# Substitutions in a minibinder against a DinB-like domain-containing protein

The target is a DinB-like domain-containing protein from Bacillales.

Target sequence: MNAKELILLDLKETRRRFLKAVDGIPDEYLPWKPDAGALSIGHMIRHVLLHDYSWFMILTEQRLPTEEEKNPLWEVPYTSVQDEITHSSIYHEQFISYVESLDIADFASKLIQWPHRPIERYLGDALERKSYHDAVHTGQLLQYLRMLQLDRPDIWD

Starting binder: SNFMSDEELRERARNLAKAILKLKYSRSKVERFVEESLDFEIIDPPPETKRRLVQLVREELDRREQ

Predicted starting complex, target first:
């Protein structure tokens, strides 16, 4: 298994496990959050699922989305978990196709300029951070489900 | 407790304000933009630090737009 195959495995499996964690959440819980400063369940789901779009823009154009680009994706009502999954799937497919197209030699040599901080990251580091980000939020979501006494799926399969 | 120094918060606020202006975010979205940037980087500062950062970003925007 080369480094590109390993990154793709990690990205796909992390997303599959996140989707497994959200699948059984009743839609009535979308507004719930543990405190005033936390992400709600609905917000966390959208944040993780649309992170693919934002990360793609950073890696390909070294910028965040504009408000005009962001509004039709982020500024819509939360209605169901299935709607969140359905509306985001094309951006996951776009991100995976982008990674499949990459030259593995660039992972350790291409620097990505971060759009809102004076830092650069190697492309391979940025790709690994993507799956790490989704995994951290998956863990936070599982803790939300525990607090609500909702079923927590086995994501370690 | 003090999650970041005041100097670090001000530097981050300047960079966030520049990004907001470049990306043409409206003032009504500043708090959401700051919160999402912290979540995007998996940074969960104490609530008072988050409020301070939002305040500093708004101040930077005011200074630049007048």
């Amino acid at each position: 298994m080369n480094a590109k195959e390993l990154i793709l495995l990690d990205l796909k499996e992390t997303r599959r496990r996140f989707l497994k964690a959200v699948d059984g959440i009743p839609d009535e819980y979308l507004p719930w959050k543990p405190d005033a400063g936390a992400l709600s369940i609905g917000h966390m789901i959208r944040h993780v699922l649309l992170h693919d779009y934002s990360w793609f823009m950073i890696l390909t154009e070294q910028r965040l989305p504009t408000e005009e680009e962001k509004n039709p994706l982020w500024e819509v009502p939360y209605t169901s978990v299935q709607d969140e999954i359905t509306h985001s799937s094309i951006y996951h497919e776009q991100f995976i196709s982008y990674v499949e197209s990459l030259d593995i030699a660039d992972f350790a040599s291409k620097l990505i300029q971060w759009p809102h901080r004076p830092i650069e990251r190697y492309l391979g580091d940025a790709l690994e951070r993507k799956s790490y980000h989704d995994a951290v939020h998956t863990g936070q979501l599982l803790q939300y489900l525990r607090m609500l006494q909702l079923d927590r799926p086995d994501i370690w399969d | 407790s003090n999650f970041m120094s005041d100097e670090e918060l001000r530097e981050r606020a300047r960079n966030l304000a520049k990004a907001i202006l470049k990306l043409k975010y409206s003032r009504s979205k500043v708090e959401r933009f700051v919160e999402e940037s912290l979540d995007f980087e998996i940074i969960d500062p104490p609530p008072e630090t988050k409020r301070r950062l939002v305040q500093l970003v708004r101040e930077e925007l005011d200074r630049r737009e007048q």

All structures and binding effects described here are computed predictions, and none has been measured.

## Y25→R/F33→Q/K50→R

In the starting binder, loop residue Y25 rests against target T66, E67 and K70 and hydrogen-bonds to the P65 backbone. F33 in helix 2 touches target L64, and K50 in helix 3 bonds to the target's G37 backbone.

Next to the starting design, this candidate is predicted to bind far worse. It has no reliable placement on the target, so the loss cannot be traced to any one contact. The starting design remains the parent sequence.

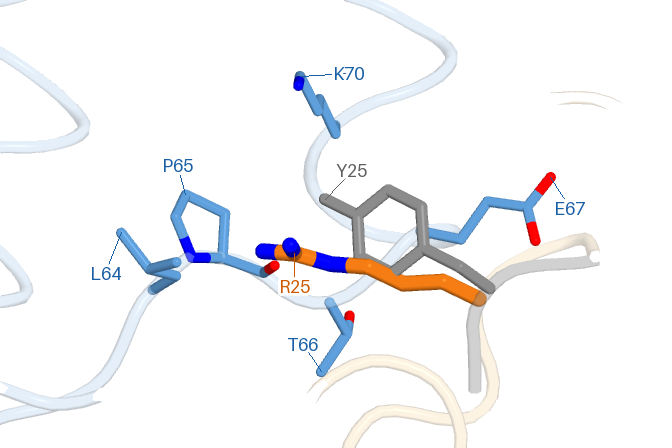
Y25→R, laid onto the earlier design's pose near target P65, T66, E67 and K70, with the old side chain gray, the new one orange and target residues blue. These views use one predicted model apiece and draw its polar contacts as dashes; the text counts only contacts that most of the models share.

## R12→W

Binder R12, in helix 1, holds its positive charge close to target R117. With tryptophan there, the binder is predicted to bind more readily.

W12 lies against R117, probably replacing repulsion with a favorable contact between ring and cation. Binder E11 and N15 also gain contacts along target H116 to P118, though a few are lost elsewhere. The substitution is carried forward.

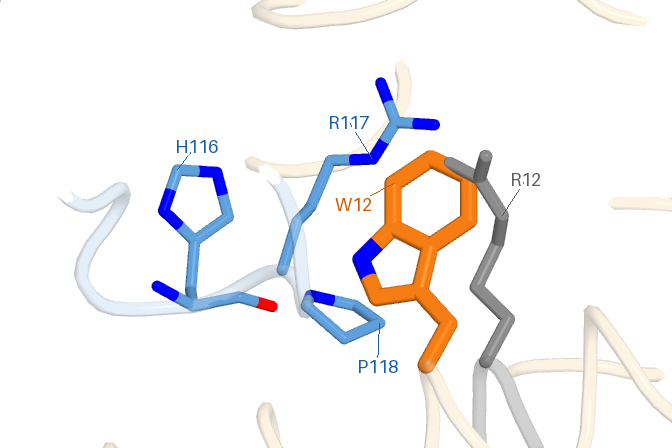
R12→W beside target H116, R117 and P118.

## R32→M/S37→T/P45→V

In binder helix 2, R32 forms a salt bridge with target E75, and S37 grazes target L64 and H116. Loop residue P45 has no steady partner. With these substitutions in place, the modelled binder plausibly binds worse, and they are dropped.

T37 settles against target H116, but M32 only brushes K70 and E75. The lost salt bridge may contribute, since methionine gains little in exchange.

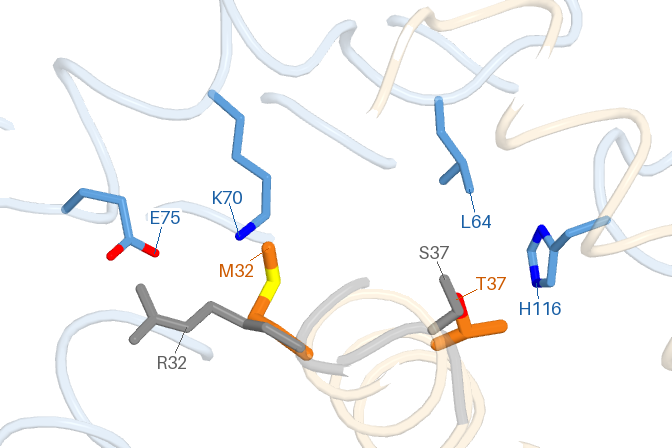
R32→M and S37→T with target L64, K70, E75 and H116.

## E11→D/S26→F/D39→S

Binder E11 in helix 1 touches target P118, the S26 loop backbone bonds to target E67, and D39 in helix 2 skims target L39 and H47. One would expect this candidate to bind more weakly than the parent sequence, which stays.

D11 still reaches P118, but F26 loses the E67 bond and S39 only grazes H47. The missing bond is one possible cause.

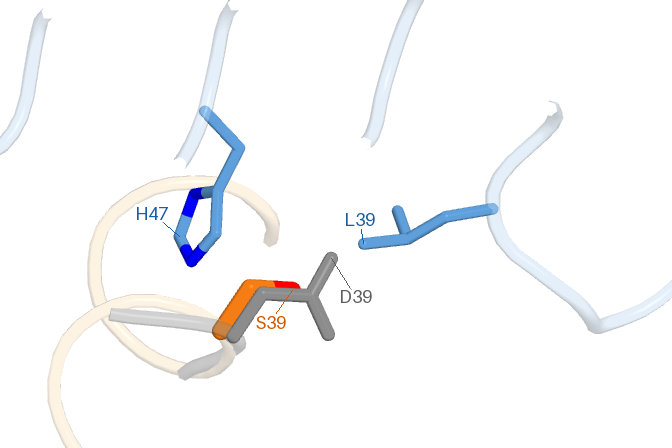
D39→S near target L39 and H47.

## L23→H/Y25→R/S26→R

Binder L23, in helix 1, sits on target L64 and T66, while Y25 and S26 hold the adjoining target stretch around E67. Against the parent sequence, predicted binding is far worse, and the candidate is discarded.

No trustworthy complex emerges. Both candidates carrying Y25→R share that fate, although neither isolates it.

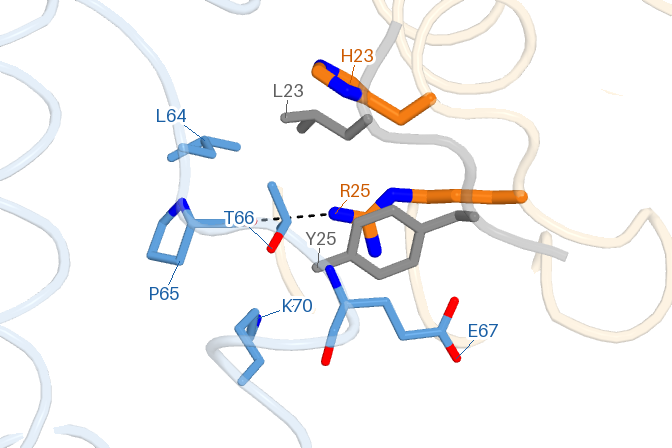
Y25→R and L23→H with target L64, P65, T66, E67 and K70.

## S1→G/D6→E/I43→P

Binder S1 and D6, near the N terminus, make no steady target contact, and loop residue I43 leans on target V136. The binder is now predicted to bind less readily, so the parent sequence stands.

P43 touches target V136 and H137, while binder E41 loses its hydrogen bond to target H116. Proline may constrain the loop awkwardly, but with other contacts gained, the cause is unclear.

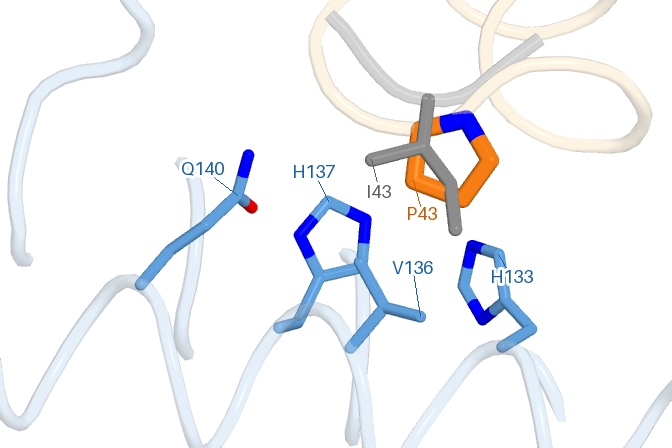
I43→P beside target H133, V136, H137 and Q140.

## E11→V/L23→M/F40→S

Binder E11 touches target P118, and L23 touches L64 and T66. F40, in helix 2, nestles among target H51, S54, W55, I58 and H116. With all three replaced, the modelled binder plausibly binds about the same, and the parent sequence is kept.

V11 retains P118, M23 adds target R63, and S40 makes only a backbone hydrogen bond to H51. New contacts, including binder E36 to target H47, may offset the lost ring.

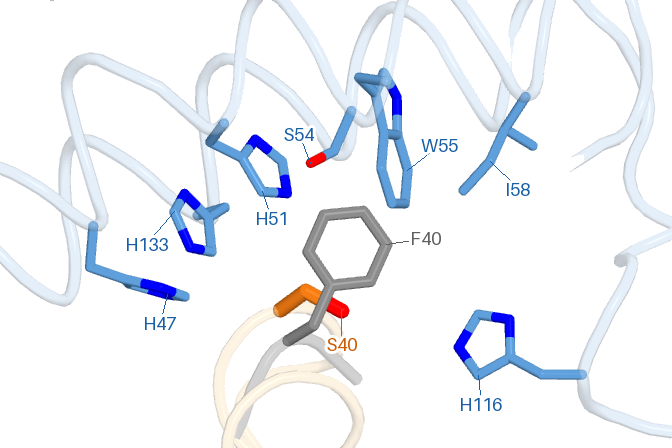
F40→S among target H51, S54, W55, I58 and H116.

## E11→L/Y25→L/E41→M

Binder E11 meets target P118, and Y25 the stretch around T66. E41, in helix 2, hydrogen-bonds to target W114 and H116 and forms salt bridges with R117 and R121. One would expect far weaker binding than with the parent sequence.

The candidate cannot be placed confidently and is dropped. Losing either the tyrosine or E41's charge could be responsible.

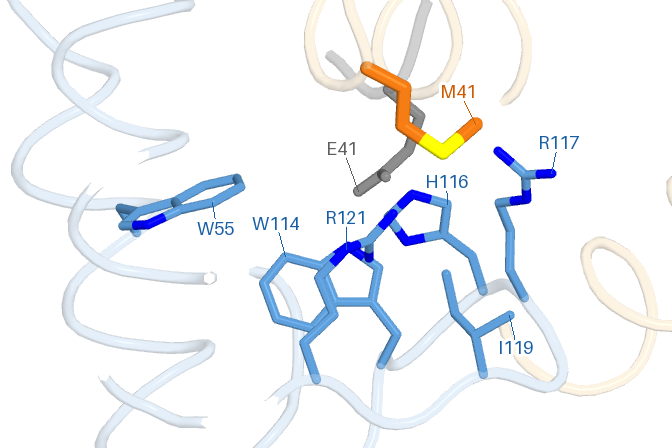
E41→M near target W114, H116, R117 and R121.

## W12→K/F40→W/D44→S

Binder W12 lies on target R117, F40 occupies the patch around target W55, and loop residue D44 grazes target Q140. Next to the parent sequence, this candidate is predicted to bind worse and is set aside.

W40 adds target L64, but K12 and S44 have no steady partners, and helix 1 loses contacts along target H116 to P118. Lysine plausibly restores the repulsion with R117, though its effect is not isolated.

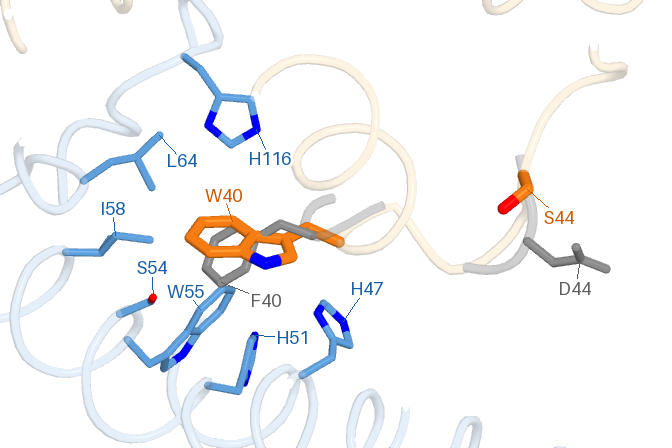
F40→W and D44→S with target H51, W55, I58, L64 and H116.

## L9→A/A19→L/D39→N

In binder helix 1, L9 has no steady target contact and A19 scarcely reaches target P115 and H116. D39 skims target L39 and H47. The binder is now predicted to bind more readily, and all three substitutions are carried forward.

A9 stays out of contact, while L19 fills out against P115 and H116. N39 sits against target L39, H47 and H137, its backbone bonding to H133 and H137. The larger hydrophobe and the neutral amide may both seat better, although binder W12 loses its packing on target R117.

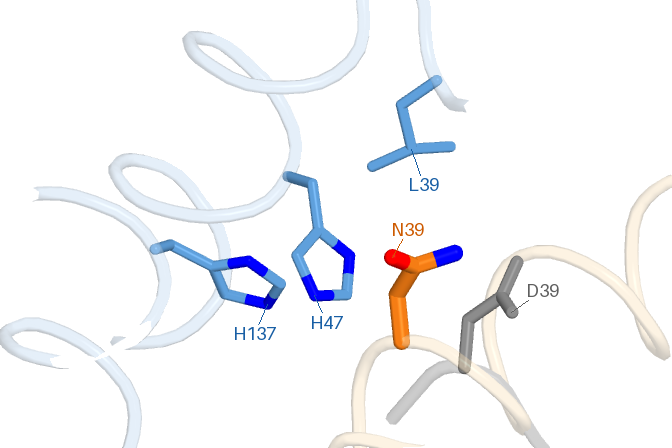
D39→N beside target L39, H47 and H137.

## N15→H/R32→F/P45→A

Binder N15, in helix 1, brushes target H116 to P118, R32 pairs with target E75, and P45 has no steady partner. With these substitutions, the modelled binder plausibly binds better and becomes the parent sequence.

H15 bonds to the target's P115 backbone and rests on H116 and R117. F32 lies against target H43 and W74, and A45 grazes G37. Unlike methionine earlier, phenylalanine finds aromatic partners, which may repay the lost salt bridge, but the credit cannot be divided.

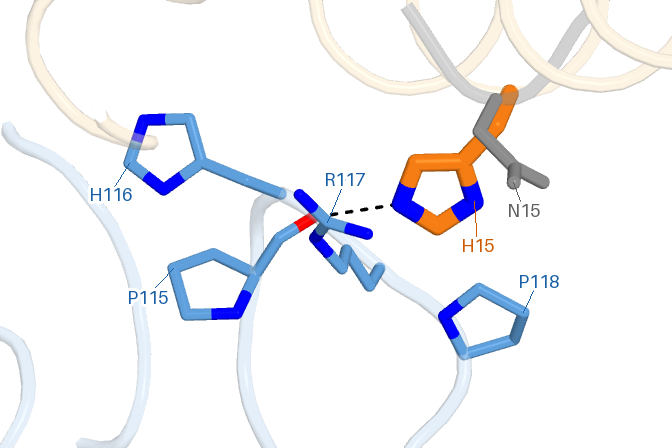
N15→H beside target P115, H116, R117 and P118.

## Y25→N

Binder Y25 now rests on target T66 and E67. One would expect the asparagine variant to bind far more weakly than the parent sequence, so tyrosine stays.

N25 hardly reaches E67. The parent sequence already lacks the hydrogen bond to target P65, so the tyrosine's value probably lies in its broad ring, which fits the arginine and leucine results too.

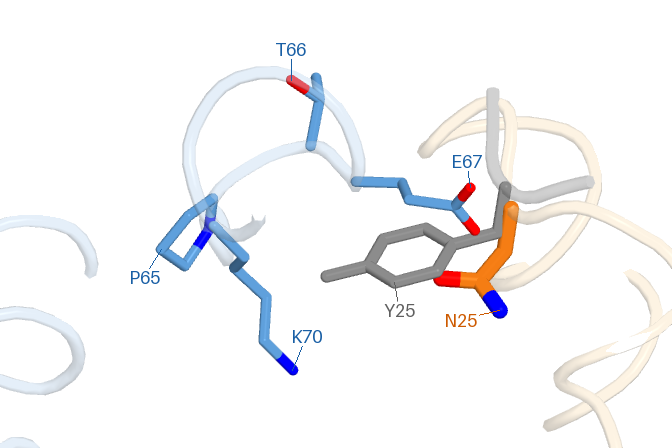
Y25→N near target P65, T66, E67 and K70.

## R10→E/H15→N/N39→D

Binder R10, in helix 1, has no steady partner. H15 engages target P115 to R117, and N39 contacts target L39, H47, H133 and H137. Relative to the parent sequence, predicted binding is far worse, and nothing is kept.

E10 remains out of contact, N15 loses the P115 bond, and D39 loses the backbone bond to H137. Either reversion could matter, as could the added negative charge.

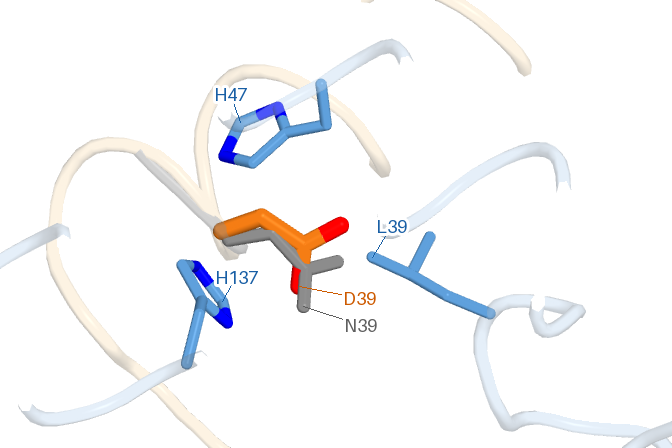
N39→D with target L39, H47 and H137.

## L19→Y/F40→D/E41→D

Binder L19 touches target P115, F40 covers H51, W55, I58 and H116, and E41 engages W114, H116 and R117. The binder is now predicted to bind less readily, leaving the parent sequence in place.

Y19 keeps P115. D40 bonds to H116 but gives up the hydrophobic patch, and D41 keeps the R117 salt bridge without reaching W114. Both aspartates may be poorer fits.

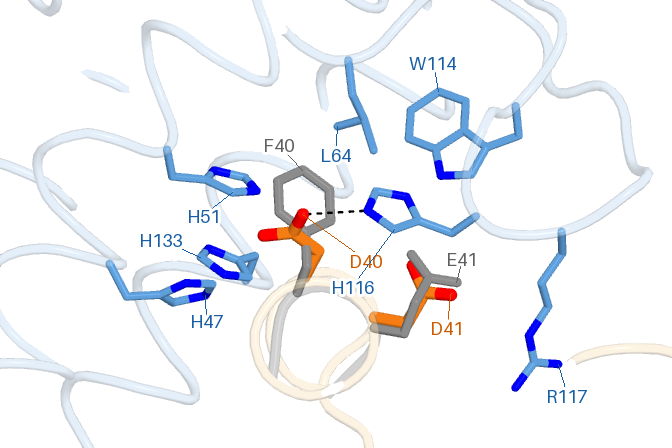
F40→D and E41→D near target H51, W114, H116 and R117.

## I42→S

Binder I42, in the loop after helix 2, lies against target H133, V136 and H137. With serine in place, the modelled binder plausibly binds far worse, so isoleucine stays.

S42 only brushes target Y132 and H133. A small polar side chain apparently cannot cover this helix face as a branched hydrocarbon does.

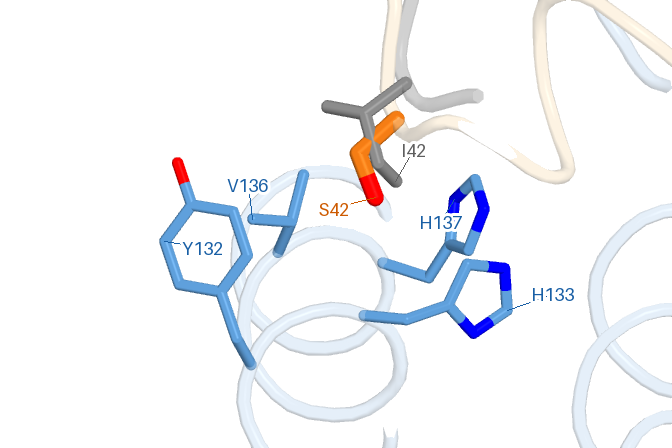
I42→S beside target Y132, H133, V136 and H137.

## L19→A/I42→S/I43→P

Binder L19 touches target P115, I42 covers the face around V136, and I43 now grazes R117. One would expect this candidate to bind far more weakly than the parent sequence, and it is dropped.

A19 and S42 have no steady contacts, while P43 meets target H137. I42→S alone gives a large predicted loss, so it may be explanation enough.

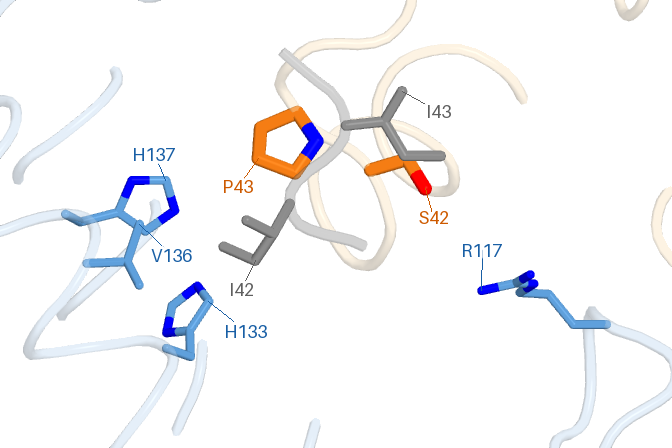
I42→S and I43→P with target R117, H133, V136 and H137.

## H15→A

Binder H15 bonds to the target's P115 backbone and lies on H116 and R117. Next to the parent sequence, the alanine variant is predicted to bind about equally well, and histidine is retained.

A15 just reaches H116, and binder L19 gains contact there. Histidine thus seems dispensable, which hints that the earlier gain owed more to its companion substitutions.

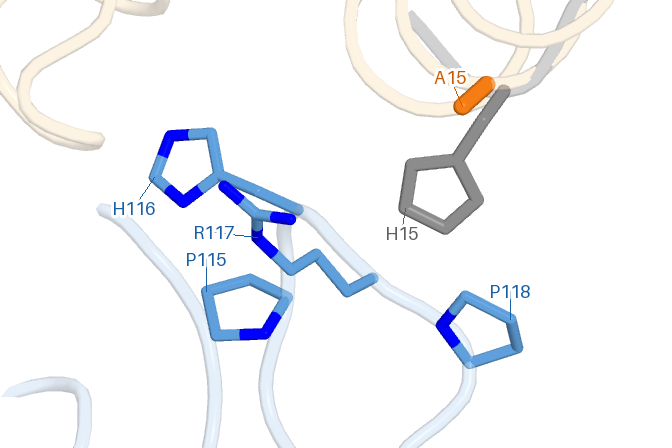
H15→A near target P115, H116, R117 and P118.

## H15→N/F32→Q/N39→D

Binder H15 holds the target's P115 loop, F32 rests on H43 and W74, and N39 sits between H47 and H137. The binder is now predicted to bind far less readily, and the parent sequence stands.

N15 makes only glancing contacts, Q32 trades aromatic packing for a hydrogen bond to target E75, and D39 again loses the H137 bond. Since position 15 tolerates alanine, suspicion falls mainly on 32 and 39.

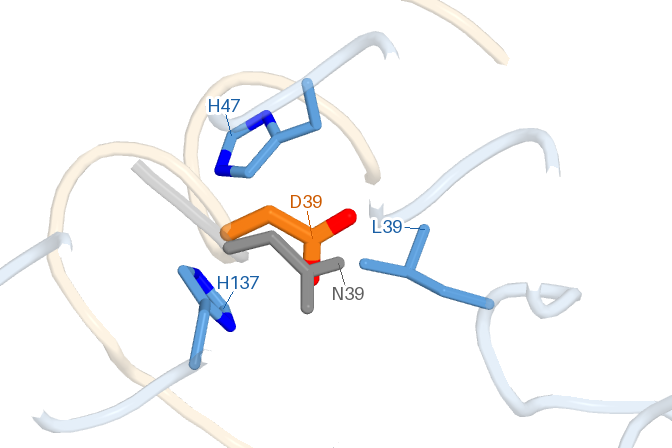
N39→D beside target L39, H47 and H137.

## E41→V

Binder E41 hydrogen-bonds to target W114, lies along H116 and R117, and forms a salt bridge with R117. With valine in place, the modelled binder plausibly binds far worse, so glutamate stays.

V41 keeps only the H116 contact. This target loop appears to need a carboxylate, consistent with the large loss in the methionine candidate and the milder one in the aspartate candidate.

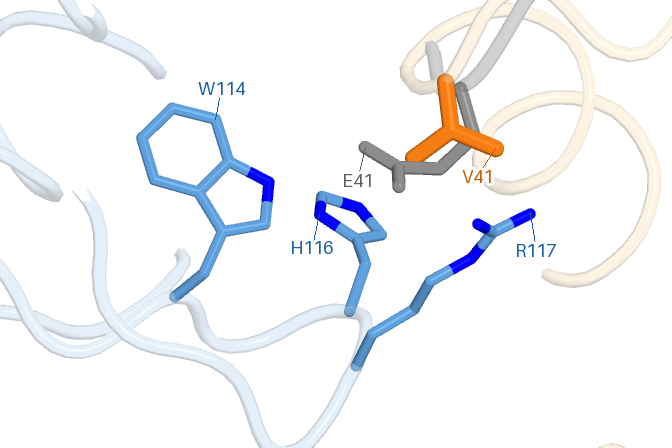
E41→V with target W114, H116 and R117.

## L9→A/R12→W/N15→H/A19→L/R32→F/D39→N/P45→A

The best design overall carries these seven substitutions. It has a confidently modelled interface and is predicted to bind far better than the start.

Final binder: SNFMSDEEAREWARHLAKLILKLKYSRSKVEFFVEESLNFEIIDAPPETKRRLVQLVREELDRREQ

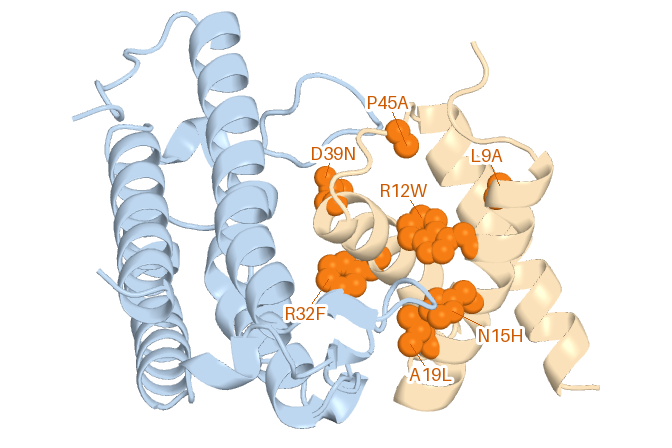
The whole final complex, target pale blue and binder pale orange, with side chains that differ from the start as orange spheres.

The predictions most clearly favor keeping three original binder residues, each tested alone: an aromatic Y25 against target T66 and E67, an acidic E41 reaching target W114 and R117, and a hydrophobic I42 on target H133, V136 and H137. They also favor tryptophan over a positive charge at binder position 12, near target R117.

On the evidence of grouped substitutions, they favor a neutral N39 by target H47 and H137, an aromatic F32 on target H43 and W74, and L19 on target P115. Binder position 15 tolerates alanine, and F40, for all its contacts, can give way to serine in one combination. They argue against replacing the ring at 25, removing the charge at 41, putting a small polar residue at 42 and, less certainly, returning an acid to 39.